The target was a NIL domain-containing protein from Pseudomonadota, possibly a single domain of it: MNFKECQEKTKSSIIKVSDKGSTHATFLNKENFSYTVVKFDGCVVKNAIACDWIIEKAGVGRLVVELKGSDVDHAAEQIAAALRFLQEKGLKDLKVAALIICSRYPSIDTKVQRIKQRLARDYRAPVTVKTDGRNLVFDKLLKF

The starting binder was a nanobody of 112 residues: EVQLVESGGGLVQAGGSLRLSCVASGITISDNQLAWYRQPPGNERDWVATIYGTYAVYADSVKGRFTVSRDNAKNTLYLQMNSLEPEDTATYYCWDFTAEIWGQGTLVTVSS

Predicted structure:
């Protein structure tokens, strides 16, 4: 995976991604594994429906990330578009998963279950939906 | 052979409406991300709108006036343009993000 100026390779003890506002997600990396952090929307793709970030843990998995998703259905389409993009580029060598950080507490059970079932069916990707993205464990997000 | 063919352009008075079509052949567009772009005379190609599934996003200059939609049974992308302004004069192109192809364009001229 090589997105040139749209990516940063890092072994930092904390991996962080953020939106333009204050919303962010952080991933604990105490053992300093190699990550590639990709700015997807606004860099890899422009003028497209896309998630904010793609994060690869080297040899382990890829996570497509939507921050500040106020509408879970819209976030699901951004995630689906990003997962489709990975397939089209032949990036199928690792497990894939999705993370949606919502800015507010929704009436979430029915919509979230439908989104999880769709993305599991179509992309074999587990989906995590949270309101707080701090101190995540990357490998746990790859599991159903 | 994969093609996108735009149609529906023409001359229209300011304040008028027009509906553009983009018919795809050689590919199925139902699961693809699609966009409309436009190129004003003597200018660069500008983004207008993008659709994926049922969700669409629009350039600020066309929000509330333009609506993108598609008919998967006809393998066709549409752009409904209302409240047209002279600044909307351009050749309009469709783009498929999966196939990475452009159509030939259709000219829209908005007279004042």
């Amino acid at each position: 995976m090589n997105f040139k100026e749209c990516q940063e390779k890092t072994k930092s003890s904390i991996i962080k991604v953020s939106d333009k506002g204050s919303t962010h997600a952080t991933f604990l990396n105490k053992e300093n594994f190699s990550y590639t952090v990709v700015k997807f929307d606004g860099c890899v793709v422009k003028n497209a429906i896309a998630c904010d970030w793609i994060i690869e843990k080297a040899g382990v998995g890829r996570l497509v990330v939507e921050l500040k998703g106020s509408d879970v259905d819209h976030a699901a389409e951004q995630i689906a578009a990003a997962l489709r993009f990975l397939q089209e580029k032949g990036l199928k060598d690792l497990k894939v998963a999705a993370l949606i950080i919502c800015s507010r507490y929704p009436s979430i059970d029915t919509k979230v279950q439908r989104i999880k079932q769709r993305l599991a069916r179509d992309y074999r990707a587990p989906v995590t939906v949270k309101t707080d993205g701090r101190n995540l464990v990357f490998d746990k997000l790859l599991k159903f | 052979e994969v093609q996108l063919v735009e149609s529906g352009g023409g001359l229209v008075q300011a304040g008028g409406s027009l509906r553009l079509s983009c018919v795809a052949s050689g590919i199925t567009i139902s699961d693809n991300q699609l966009a409309w772009y436009r190129q004003p005379p003597g200018n660069e190609r500008d983004w207008v709108a993008t659709i994926y599934g049922t969700y669409a996003v629009y350039a600020d200059s066309v929000k509330g006036r333009f609506t993108v939609s598609r008919d998967n049974a006809k393998n066709t992308l549409y752009l409904q343009m209302n409240s047209l302004e002279p600044e909307d004069t351009a050749t309009y192109y469709c783009w498929d993000f999966t196939a990475e192809i452009w159509g030939q364009g259709t000219l829209v001229t908005v007279s004042s």

The site combined a target loop, Lys46 to Ile49, with a helical surface running from His74 to Lys89. On the binder, numbered sequentially rather than by an antibody scheme, Gln33, Trp47 and Thr50 hydrogen-bonded to the backbone of that loop. Tyr52 and Tyr55 lay against the helical surface, Asp31 and Asn32 met target Arg84, and Glu100 paired with target Lys89.

All structures and binding effects described here were computed, and none was measured. Each candidate was built from, and compared with, the best design so far, called the parent.

The first candidate combined Asp31Asn in CDR1 with Phe97Ala and Ala99Asn in CDR3, and was predicted to bind far worse. In the parent, the backbone of Asp31 hydrogen-bonded to target Arg84, Phe97 rested on target Ala48, and Ala99 had no stable partner. The candidate could not be placed reliably on the target. Losing the aromatic ring may have mattered, but the three substitutions could not be judged separately.

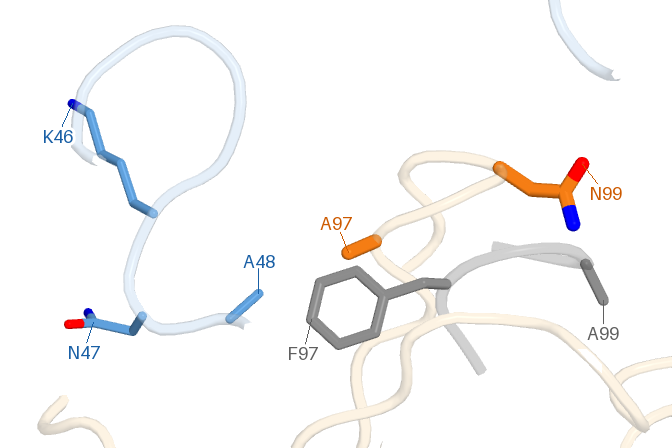
Phe97Ala and Ala99Asn near target Lys46, Asn47 and Ala48, with old side chains in gray, new ones in orange and target residues in blue. Throughout, dashed lines are the polar contacts of just the one model drawn; the text follows the consensus of the predictions, so the two can differ.

With Asp31Gln alone, predicted affinity decreased, and the binding geometry was again uncertain. Glutamine retains the backbone that bonded to target Arg84, so that bond did not explain the result. Aspartate's negative charge may have helped beside the arginine.

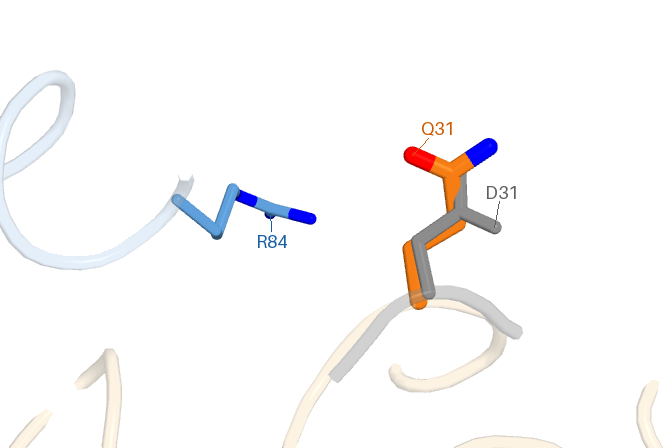
Asp31Gln beside target Arg84.

Gly53Arg and Tyr55Arg in CDR2, together with Thr98Phe in CDR3, gave a better predicted binder. Where glycine had only grazed target Glu77, Arg53 lay against it and formed a salt bridge, though it also approached the like charge of target Arg118. Arg55 kept the tyrosine's packing on target His74 and Glu77, gave up its contact with Asp73 and its bond to the His74 backbone, and paired with Asp71. Phe98 replaced a hydrogen bond to target Glu88 with packing against Arg84 and Glu88, whose side chains have nonpolar stems that can support a ring. All three substitutions were carried forward, their individual contributions unresolved.

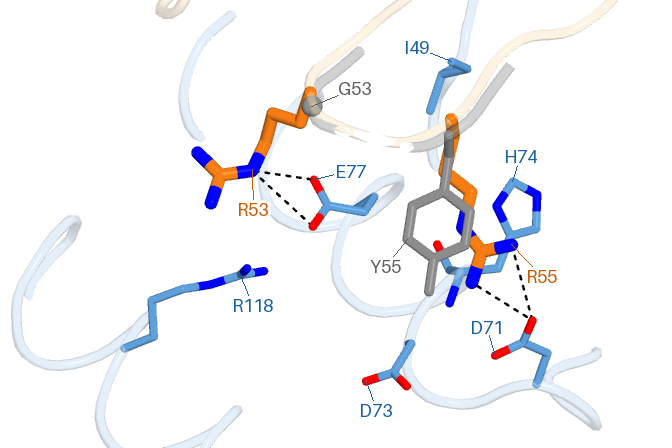
Tyr55Arg and Gly53Arg among target Asp71, His74, Glu77 and Arg118.

Computed binding went up with Asn32Gln in CDR1, and this became the parent. Both amides hydrogen-bonded to target Arg84, so the differences lay elsewhere. Binder Thr54 gained hydrogen bonds to target Glu77, and Phe98 reached target Ala81. Meanwhile Arg53 lost its salt bridge, and Tyr52 and Val57 drew away from target Ala80 and Ile49, respectively. The longer side chain may have let the binder settle slightly differently.

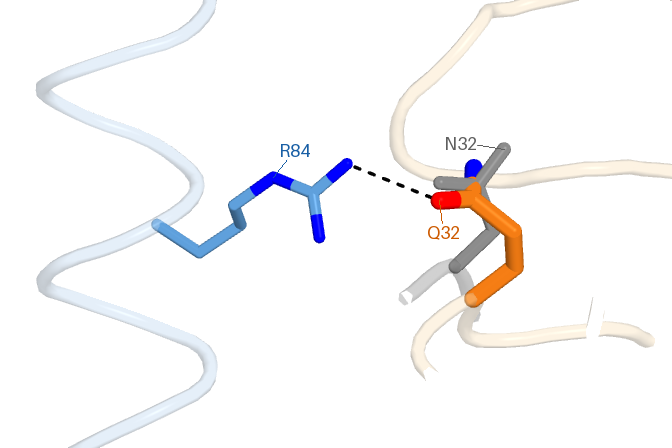
Asn32Gln next to target Arg84.

Arg53Phe made the binder much less likely to bind, by the model. It removed the positive charge near target Arg118, but the ring only brushed target Glu77, and binder Gln32 lost its bond to target Arg84. Any relief from repulsion was apparently outweighed, perhaps because a flexible cation suited the neighborhood of Glu77 even without a steady salt bridge.

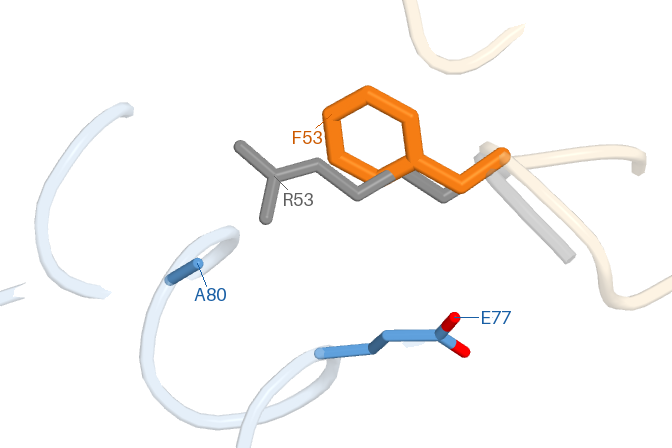
Arg53Phe with target Glu77 and Ala80.

After Gln33Val in CDR1, predicted affinity decreased sharply. Glutamine had lain across target Ala48 and Ile49 while hydrogen-bonding to the Ile49 backbone. Valine is shorter and has no polar side-chain group to make that bond, which could explain why no dependable complex emerged.

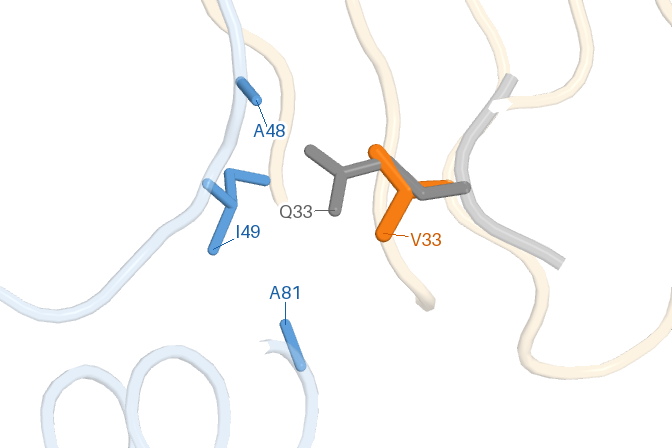
Gln33Val, laid onto the parent's pose, with target Ala48, Ile49 and Ala81.

Thr50Asp in CDR2, paired with Phe97Leu, produced a far poorer predicted binder. Thr50 had bonded to the backbone of target Asn47, and Phe97 had covered Asn47 and Ala48. Aspartate put a charge in place of a neutral hydroxyl, while leucine gave up the flat ring. Either could have disturbed the hold on the loop, but the model found no convincing arrangement to inspect.

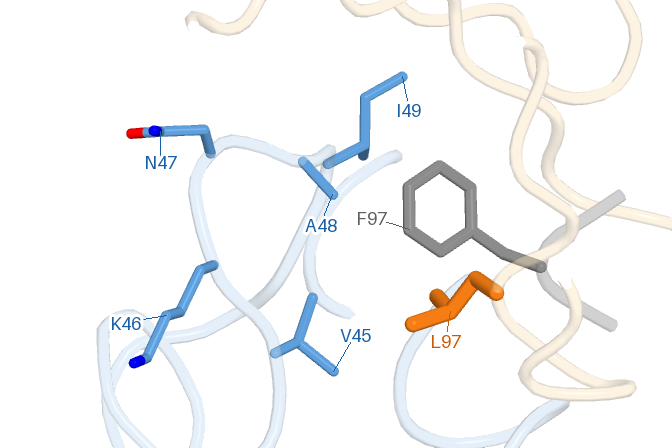
Phe97Leu beside the target segment from Val45 to Ile49.

The candidate carrying Arg53Gln and Phe98Ile was predicted to bind much worse. The parent's Arg53 sat near target Arg118, and its Phe98 leaned on target Ala81 and Arg84. With both the charge and the ring removed, the binder's position was unresolved, and the loss could not be assigned to either substitution.

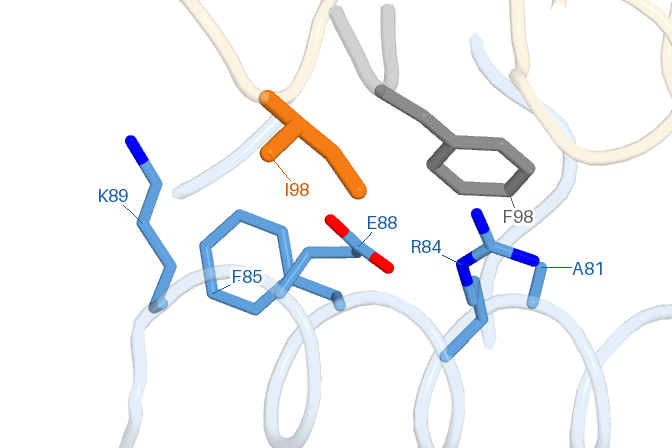
Phe98Ile facing target Ala81, Arg84, Phe85 and Glu88.

Tyr52Phe and Val57Ile, both in CDR2, increased predicted affinity. Phe52 kept the tyrosine's contacts with target Ile49 and Ala81 and added Ala80. Ile57, one carbon larger than valine, reached target Ala48 and Ile49, where its predecessor had made no lasting contact. Binder Phe98 also spread onto target Phe85 and Glu88, although Thr54 lost its bonds to Glu77. The pair probably fitted this nonpolar patch more closely, and both were kept.

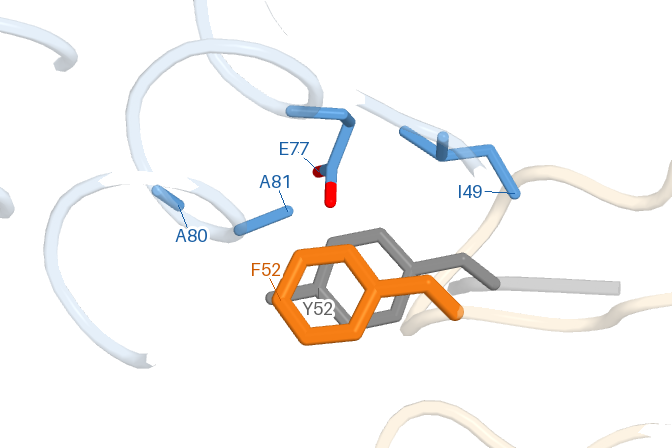
Tyr52Phe among target Ile49, Glu77, Ala80 and Ala81.

Computed binding went down with Arg55Pro. Arginine had been lying along target Ile49 and His74, whereas proline held on to neither. Binder Asp31 lost a salt bridge it had by then formed with target Arg84, Gln32 lost its bond to the same residue, and Ile57 left target Ala48. Proline's short reach and constrained backbone may have shifted the wider interface.

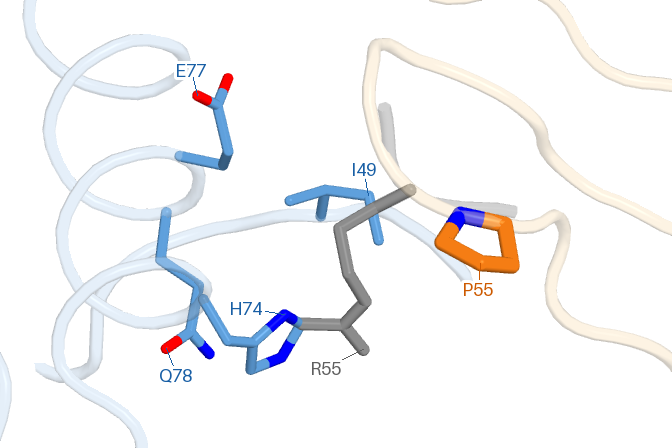
Arg55Pro near target Ile49, His74 and Glu77.

Phe52Leu with Arg55Trp was far less likely to bind, by the model. Leu52 still touched target Ile49 but no longer Ala80 or Ala81. Trp55 preserved the arginine's packing and added target Gln78, yet binder Phe98 withdrew from target Phe85 and Glu88, and the Asp31 salt bridge disappeared. Poorer filling at position 52 was a plausible cause, as was the bulk of tryptophan.

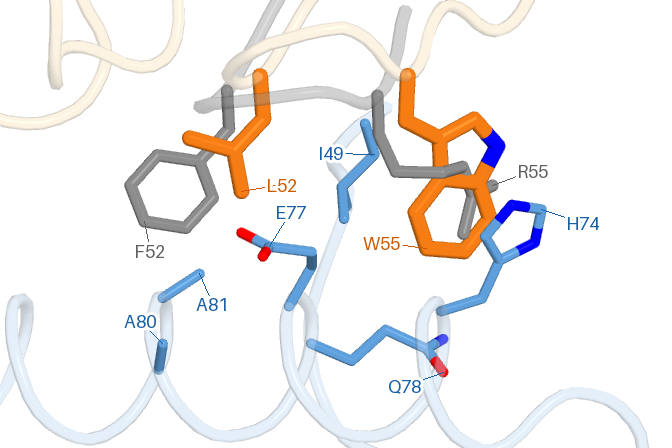
Arg55Trp and Phe52Leu with target Ile49, His74, Gln78, Ala80 and Ala81.

For Gln33Trp plus Ile57Leu, computed binding went down steeply, and no trustworthy pose was obtained. Both original residues had contacted target Ala48 and Ile49. Like valine earlier, tryptophan may have failed to reproduce glutamine's bond to the Ile49 backbone, although leucine's different branching could also have contributed.

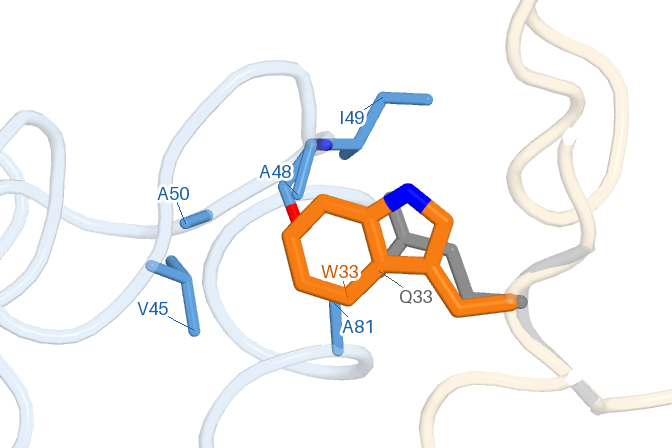
Gln33Trp, laid onto the parent's pose, near target Ala48, Ile49, Ala50 and Ala81.

Phe98Ser yielded a much poorer predicted binder. The ring had spanned target Ala81, Arg84, Phe85 and Glu88, whereas serine offered only a hydrogen bond to Glu88. Because this substitution came alone, it gave good evidence that broad packing was worth more here than a small polar contact.

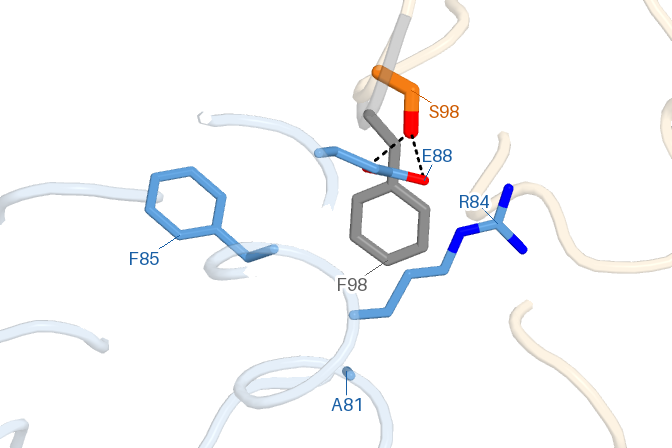
Phe98Ser opposite target Ala81, Arg84, Phe85 and Glu88.

Combining Phe97Ile and Phe98Arg caused a large decrease in predicted affinity. The rings had rested on target Ala48 and on the helix around Phe85, respectively, and without them the complex was ill defined. Arginine might in principle have paired with target Glu88, but it would also have faced the positive Arg84. The two effects could not be separated.

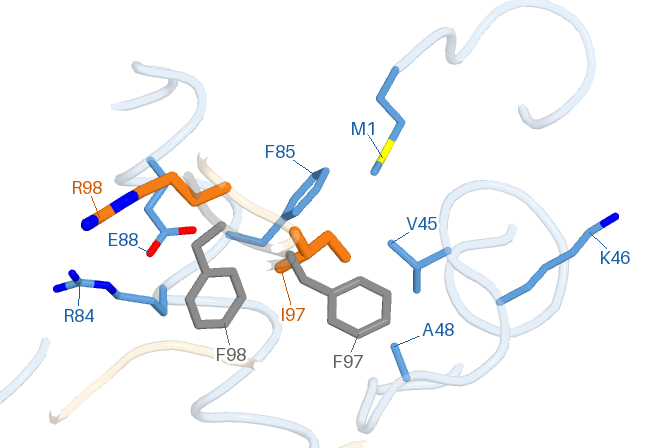
Phe98Arg and Phe97Ile with target Lys46, Ala48, Arg84, Phe85 and Glu88.

Ile51Val and Arg55Leu, both in CDR2, were together predicted to bind better, and both were retained. Position 51 only skimmed target Ile49, before and after. Leu55 kept the contacts with target Ile49 and His74 and added Glu77, suggesting that packing there needed no positive charge. Binder Arg53 now pressed against target Arg118 and Thr54 regained a bond to Glu77, while Asp31 lost its salt bridge. The contacts pointed toward leucine, but no candidate isolated it.

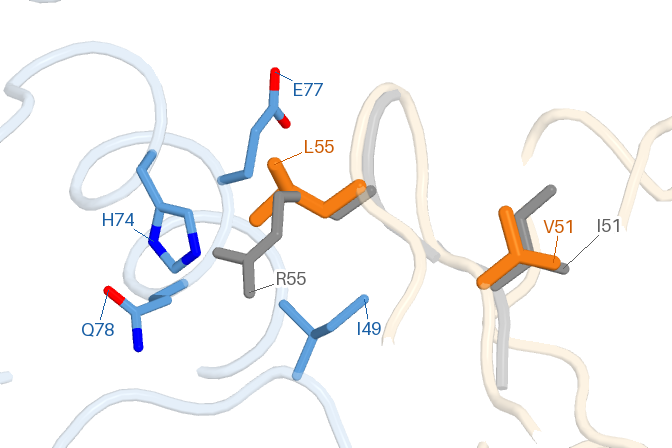
Arg55Leu and Ile51Val near target Ile49, His74 and Glu77.

This candidate was the best overall, with a confidently modelled interface, and was predicted to bind far better than the starting nanobody. It carried Asn32Gln, Ile51Val, Tyr52Phe, Gly53Arg, Tyr55Leu, Val57Ile and Thr98Phe.

Its sequence was: EVQLVESGGGLVQAGGSLRLSCVASGITISDQQLAWYRQPPGNERDWVATVFRTLAIYADSVKGRFTVSRDNAKNTLYLQMNSLEPEDTATYYCWDFFAEIWGQGTLVTVSS

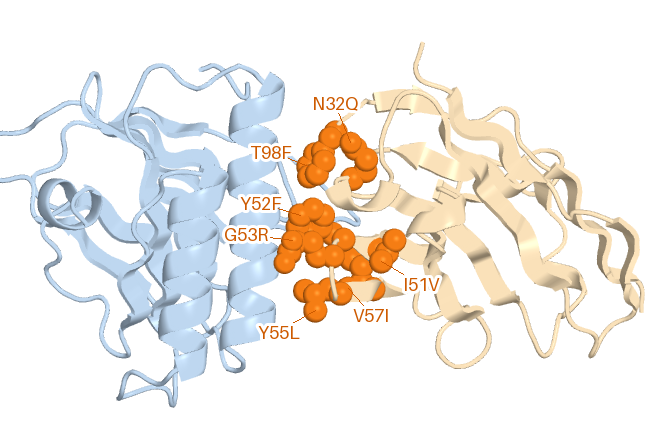
The whole final complex, with the target pale blue, the binder pale orange and side chains that differ from the start as orange spheres.

For this target, the predictions favored neutral polar groups along the loop backbone, with binder Gln33 bonding to target Ile49, and Thr50 and the unvaried Trp47 to target Asn47. Around these they favored nonpolar packing: Phe52, Leu55 and Ile57 clustered on target Ile49, Phe97 over Asn47 and Ala48, and Phe98 against Arg84, Phe85 and Glu88. At the polar margins they favored Arg53 beside target Glu77, with which it paired again in the final design, and Asp31 and Gln32 near target Arg84, although Gln32 ended without a steady contact. The Glu100 salt bridge to target Lys89 was present at start and finish but was never tested.

The predictions argued against replacing binder Gln33 with a hydrophobic residue, neutralizing Asp31 or Arg53, putting proline at position 55, or shrinking Phe98 to a small polar side chain. Removing the rings at positions 52 and 97 and charging position 50 were also disfavored, though only in combination with other substitutions.